User: I have a 63-residue minibinder for an actinomycete dihydrofolate reductase. How does it sit?

Target: MRKLCYFVAISIDGYIAAPDGTYEDFNPGPEYIALLKEHFPETLPKPALDAFGIDSTVENVRFDTVVSGRNTYEVGAKVGLTDQYPRLRQYVVSSSMSGQPDPAVKLISGNPVAAIRELKKEDGKDIYLCGGATLAQALMSEIDELIVKVNPVVLGSGIPLFSGGYEPRRFEFVEGWSGSDVQIMRYAKVKVS

Starting design: MKTIKEKREETAYQIYEVVLKMFDGGDNSGSVSEETQKRYLELIKKFKKYSKELKELKEKEKQ

Backbone model:
Amino acid sequence: MRKLCYFVAISIDGYIAAPDGTYEDFNPGPEYIALLKEHFPETLPKPALDAFGIDSTVENVRFDTVVSGRNTYEVGAKVGLTDQYPRLRQYVVSSSMSGQPDPAVKLISGNPVAAIRELKKEDGKDIYLCGGATLAQALMSEIDELIVKVNPVVLGSGIPLFSGGYEPRRFEFVEGWSGSDVQIMRYAKVKVS
Amino acid sequence: MKTIKEKREETAYQIYEVVLKMFDGGDNSGSVSEETQKRYLELIKKFKKYSKELKELKEKEKQ
């Protein structure tokens, strides 16, 4: 079955955003960029793909599908970017949208857990859970892997990676990629028998 | 003095930086400041301009 992978930037001390929800304290450098281009090219939004000349001759490495919450999607839509991940099948989770915001984007208006389970039954590459934190928390039972992009910054407070009550969930380290300006670590969820 | 190629490359990295600040995960309740949105649009316009100028320069050098 296809895996749901939460692929997200994080601070050293476990926050994915500042307290007001912004991501502006993460400052990617050239090695961060190089690692994303080589190992996760399909996760780059269209303006980054265009800026780096990544075209259709570059094959997807890991993902063929992206799932985003409405507020996460609206970040790009506010600046006129409605086809945000042109290398991926694009889904937006929202009960309040009245129609598709772009021909390339499909709407999940019902139960997101049920929708993800149906996507996992299809053949293909894995599913990129783009975020945000609210959708990731709602999909916690469905997350098979965490791929965290650890930025060399300590925030001290902010939006934590997960905010549900105390409930230990075990993951096994699978592999990592290192640069002077990022540590990318892939963790697989350990299934409890 | 920066060349057109160097200006384009610098703009590409600035686009990547602003794009990651806008799209690289986080809380759904978060917002991107109007200043960051304006910077994104300015950088996209700059990149298109420098890409056109570089293409024209390379075409003249072939002639």

Advisor: All structures and binding effects here are computed predictions, not measurements. The binder's first helix lays Y16, L20 and F23 across a hydrophobic surface that includes target I33, L36, P45 and L81, while binder D24 forms a salt bridge with target K149. The second helix adds Y40 and F47.

User: Binder D27 touches target I159, and Y40 rests on target P47 and V79. Does D27A with Y40R make a better or worse binder?

Advisor: A far worse one, by prediction. A27 meets target G21, while R40 loses the ring's contacts and approaches target K78. Charge repulsion and lost packing are plausible causes, though neither substitution is isolated.

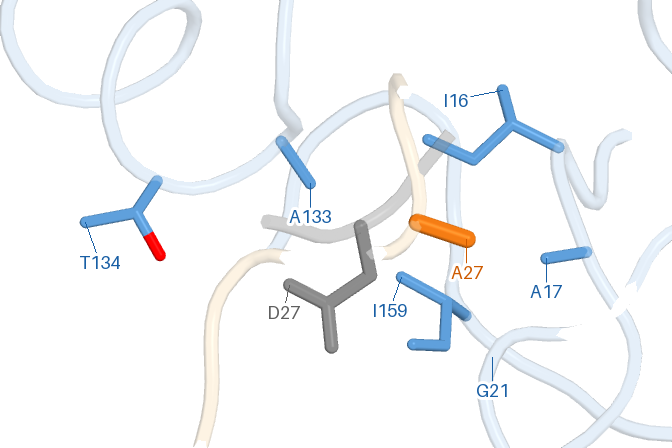
D27A near target G21 and I159, with the old side chain gray, the new one orange and target residues blue. Only one of the repeated predictions is pictured each time, with dashes for its possible hydrogen bonds; the description keeps to bonds found in a majority of the models.

User: Binder Y16 spans target P28, I33, L36, L44 and F52. Classify Y16L plus Y40F, at the ring beside target P47 and V79: affinity-enhancing, reducing or neutral?

Advisor: Neutral in the model, so the start remains the incumbent. L16 reaches only target I33 and F52, while F40 keeps the tyrosine's partners, suggesting that its hydroxyl is dispensable.

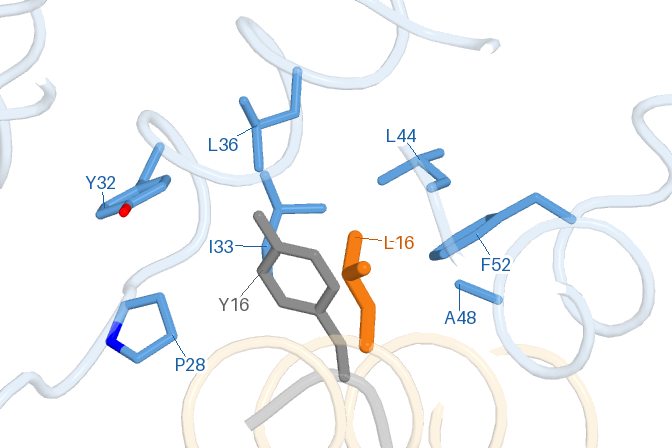
Y16L among target I33, L36, L44 and F52.

User: Binder N28 touches target N71 and T134. Is N28H, with Y40I replacing that same ring, expected to keep, gain or lose binding?

Advisor: Likely to keep it, leaving the incumbent unchanged. H28 hydrogen-bonds to target Y23 and T72, while I40 holds target V79 but loses P47. Gain and loss may cancel.

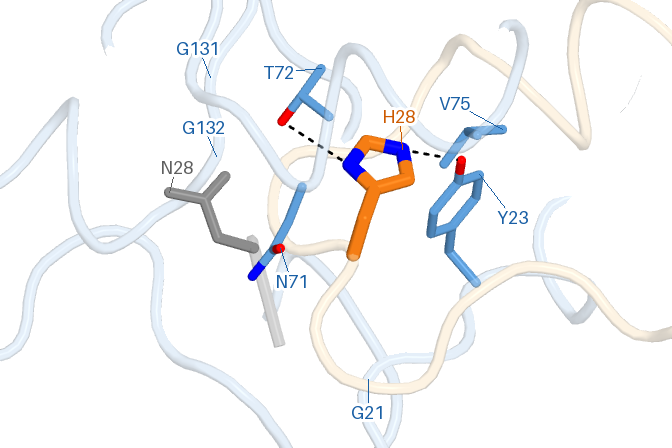
N28H beside target Y23, N71 and T72.

User: Binder V19 lies against target P45 and P47, and F47 against target A51. Before I order V19K with F47Y, does it hurt binding?

Advisor: Yes, predicted binding suffers badly. The model cannot place this design reliably, so its contacts are unknown. A charge against the prolines could be costly, but F47Y may contribute.

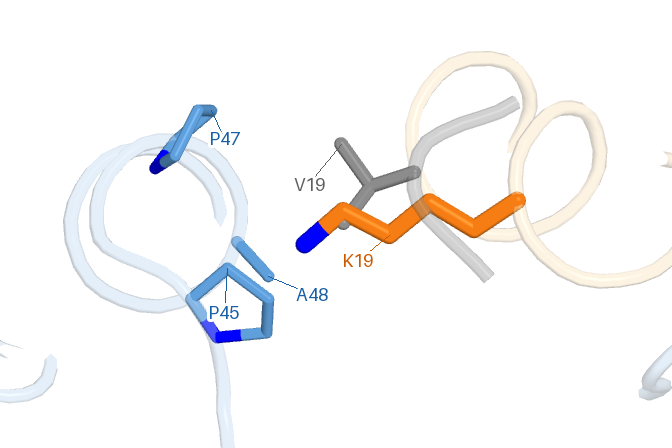
V19K laid onto the earlier design's pose, near target P45, P47 and A48.

User: Predict the effect on complex formation of Y16I with Y40F, replacing the tyrosines by target I33 and V79 respectively.

Advisor: It is predicted to be favoured, and this design becomes the incumbent. Binder I16 touches target I33 and F52 and adds A48 and A51; F40 keeps its partners. The neutral Y16L design also had F40, so isoleucine makes the difference between them, probably because its branching fits this patch better.

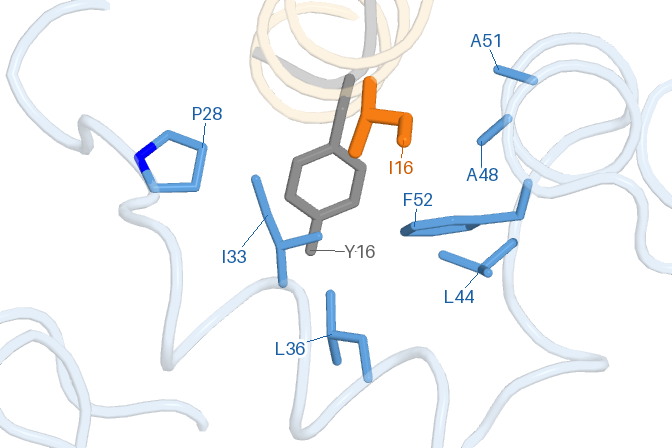
Y16I among target I33, A48, A51 and F52.

User: Binder I15 contacts target P47 and A51. D27 now touches target G21, and its backbone bonds to target T72. Is I15V with D27A better or worse?

Advisor: Better, as modelled, and both are carried forward. V15 keeps its partners, A27 keeps the backbone bond, and binder N28 now hydrogen-bonds to the backbone of target A9 and I16. Trimming the aspartate may let this segment settle. D27A's presence here also points to Y40R as the earlier liability.

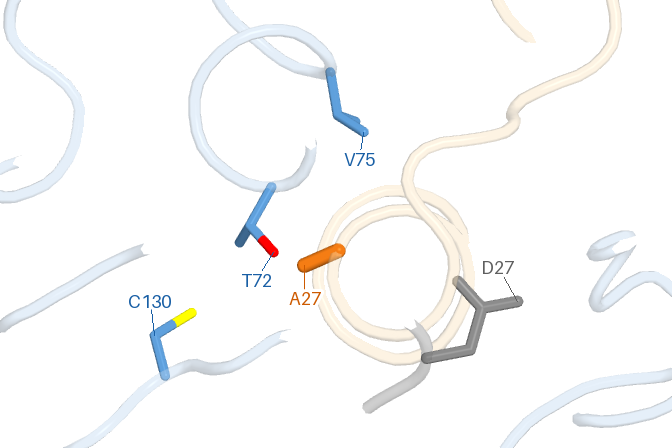
D27A near target T72, V75 and C130, with the old binder laid onto the new pose.

User: Binder F23 nestles among target P45, G76, L81 and Q84, and F47 meets target D50 and A51. How would you classify F23Y with F47M?

Advisor: Predicted to be affinity-reducing. Binder Y23 hydrogen-bonds to target Q84 and meets Y85 but leaves G76 and L81, while M47 only grazes target A51. The new bond may not repay the lost packing.

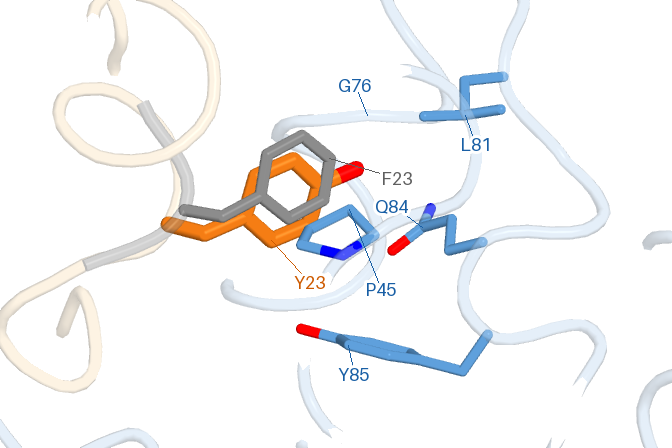
F23Y among target P45, G76, L81, Q84 and Y85.

User: Binder N28 bonds to target A9 and I16, while loop residue S31 brushes target G21 and V75. Does N28A with S31K keep, gain or lose binding?

Advisor: It is expected to keep it, so the incumbent stays. A28 still touches target I16 without the hydrogen bonds, and K31 bonds to target D20's backbone. Either the asparagine's bonds matter little or the lysine compensates.

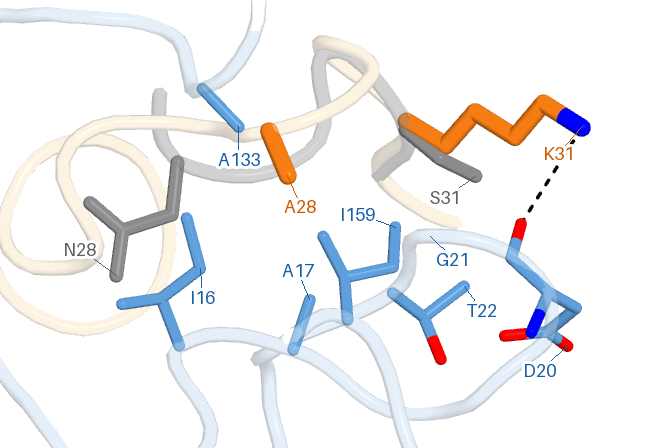
N28A and S31K near target I16, D20 and G21.

User: Binder A27 bonds through its backbone to target T72, and F40 covers target P47 and V79. Would A27S with F40Y hurt?

Advisor: No, the prediction is essentially neutral, and neither is adopted. S27 lightly contacts the target loop around G21, and binder N28 again loses its bonds. Y40 matches phenylalanine's contacts, so either ring seems acceptable.

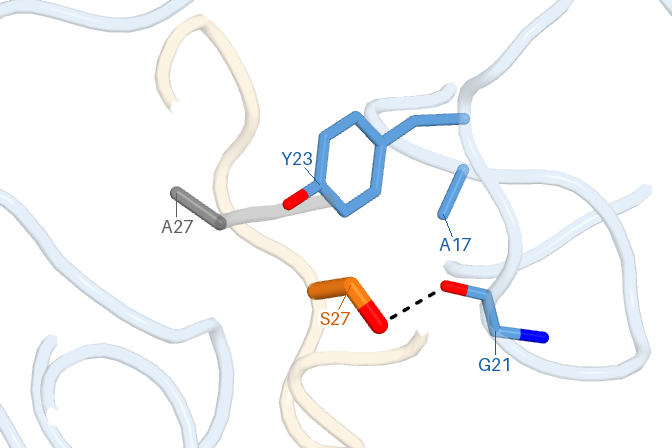
A27S near target A17, G21 and Y23, with the old binder laid onto the new pose.

User: Binder V15 sits on target P47 and A51, and F40 shares that proline. What does V15F with F40L do to complex formation?

Advisor: It is predicted to be strongly disfavoured. F15 retains only target P47, L40 has no consistent contact, and binder A12 loses target A51. The bulky new ring may pry the helix away just as position 40 lets go.

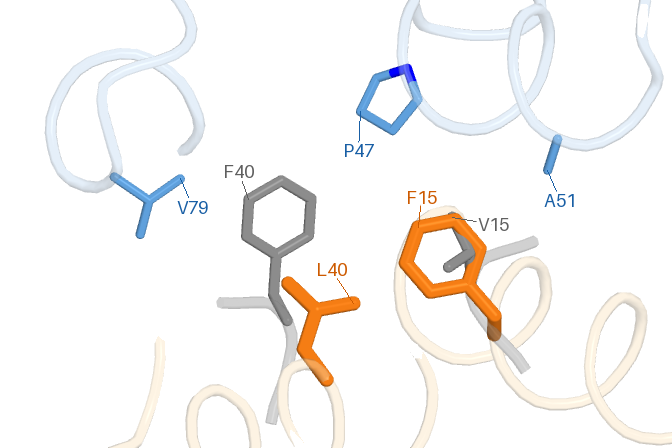
V15F and F40L around target P47, A51 and V79.

User: Binder E17 skims target P28 and I33, and K21 forms a salt bridge with target E24. Is E17V with K21H better or worse?

Advisor: Neither; predicted binding stays comparable and the incumbent stands. V17 remains peripheral, while H21 touches target P28 and bonds to target F26's backbone. That may substitute for the salt bridge.

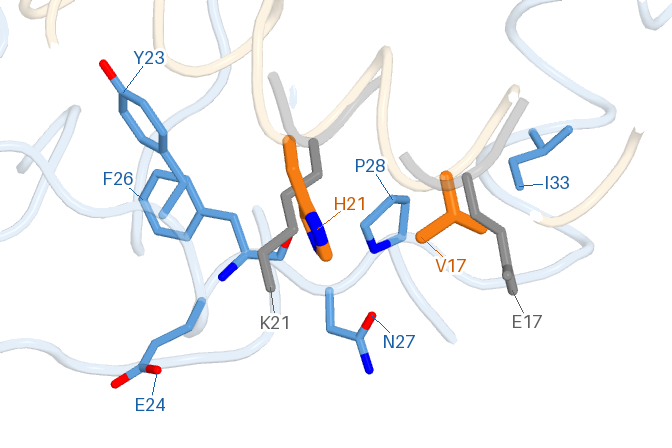
K21H and E17V near target E24, F26, P28 and I33.

User: Binder L20 contacts target P28, I33 and L36. Classify L20W together with F23Y, at the ring by target G76 and L81.

Advisor: Affinity-reducing in the model. W20 gains target Y32 and L44 but loses I33, and binder Y23 again abandons target G76 and L81. Both F23Y designs fall back, which implicates the hydroxyl without isolating it.

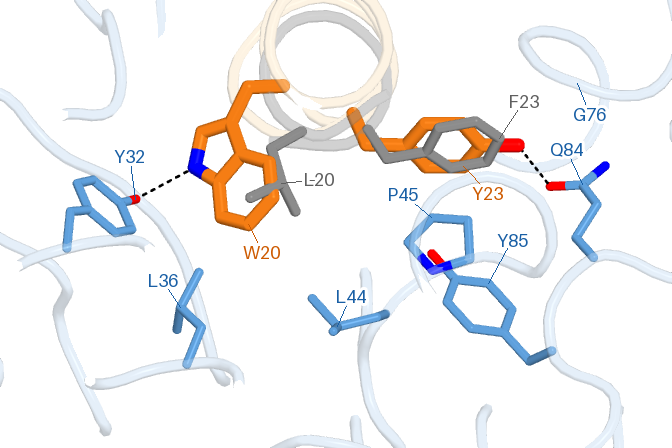
L20W and F23Y among target Y32, L36, L44, G76 and Q84.

User: Binder I16 touches target I33, A48, A51 and F52, and binder N28 bonds to target A9 and I16. Keep, gain or lose for I16P with N28S?

Advisor: Likely to lose binding. P16 gives up the target alanines, and S28 loses the hydrogen bonds. Since an earlier design tolerates losing those bonds, I suspect the proline, which tends to distort helices.

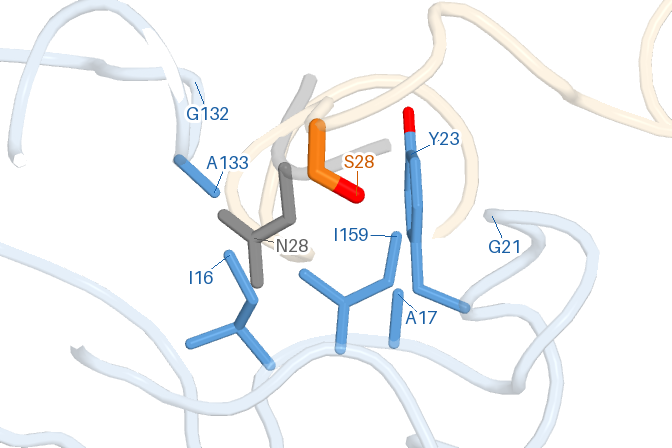
N28S near target I16, A17 and G21.

User: Does I16L with F40L hurt, replacing the isoleucine by target F52 and the ring over target P47 and V79?

Advisor: Yes, modelled binding suffers. L16 keeps all the isoleucine's partners, but L40 scarcely reaches target V79. Contacts point to position 40, although the earlier comparison also favours isoleucine at 16.

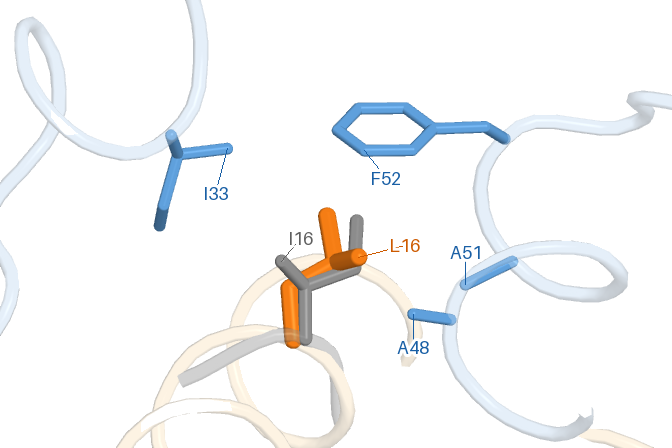
I16L among target I33, A48, A51 and F52.

User: Binder V19 touches target P45, P47 and A48, while T36 just brushes target E24. Predict complex formation for V19T with T36D.

Advisor: It is predicted to be favoured, making this the incumbent. The similarly shaped T19 keeps both prolines, and D36 hydrogen-bonds to target Y23. That bond may outweigh repulsion from nearby target E24, though the substitutions cannot be credited separately.

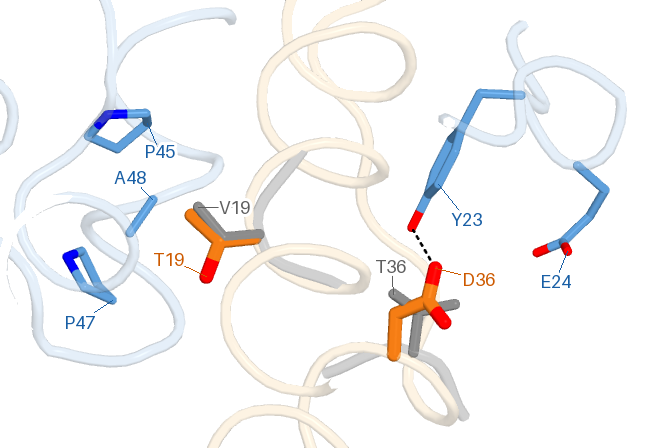
V19T and T36D near target Y23, E24, P45 and P47.

User: Which design is best overall?

Advisor: This incumbent, carrying I15V, Y16I, V19T, D27A, T36D and Y40F. It is predicted to bind far better than the start, with a confidently modelled interface.

Final design: MKTIKEKREETAYQVIEVTLKMFDGGANSGSVSEEDQKRFLELIKKFKKYSKELKELKEKEKQ

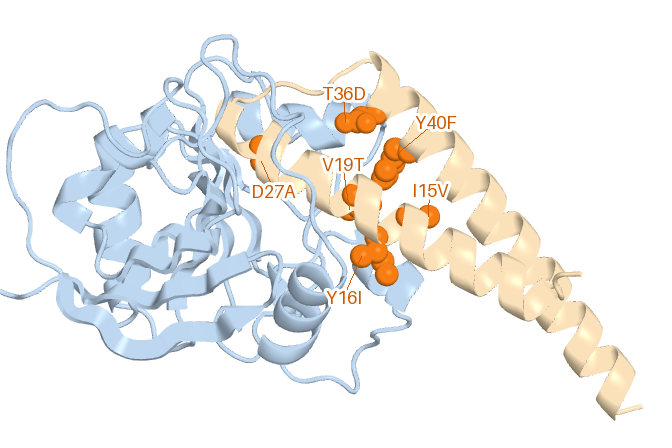
The final complex, with the target pale blue, the binder pale orange and side chains that differ from the start as orange spheres.

User: What does this target want from a binder?

Advisor: The predictions favour compact, branched side chains on the first helix: valine at 15 and threonine at 19 against target P47, and isoleucine at 16 by target I33 and F52. They favour keeping binder L20, F23 against target G76 and L81, F47 on target A51, and an aromatic ring at 40 across target P47 and V79.

On the polar side, the best design has a small residue at 27, D36 bonding to target Y23, and the untested D24 pairing with target K149. Binder positions 17, 21, 28 and 31 look tolerant.

Designs fare worse with positive charge at 19 or 40, large rings at 15 or 20, proline at 16, tyrosine at 23 or leucine at 40. Each comes with a second substitution, so these cautions are inferences.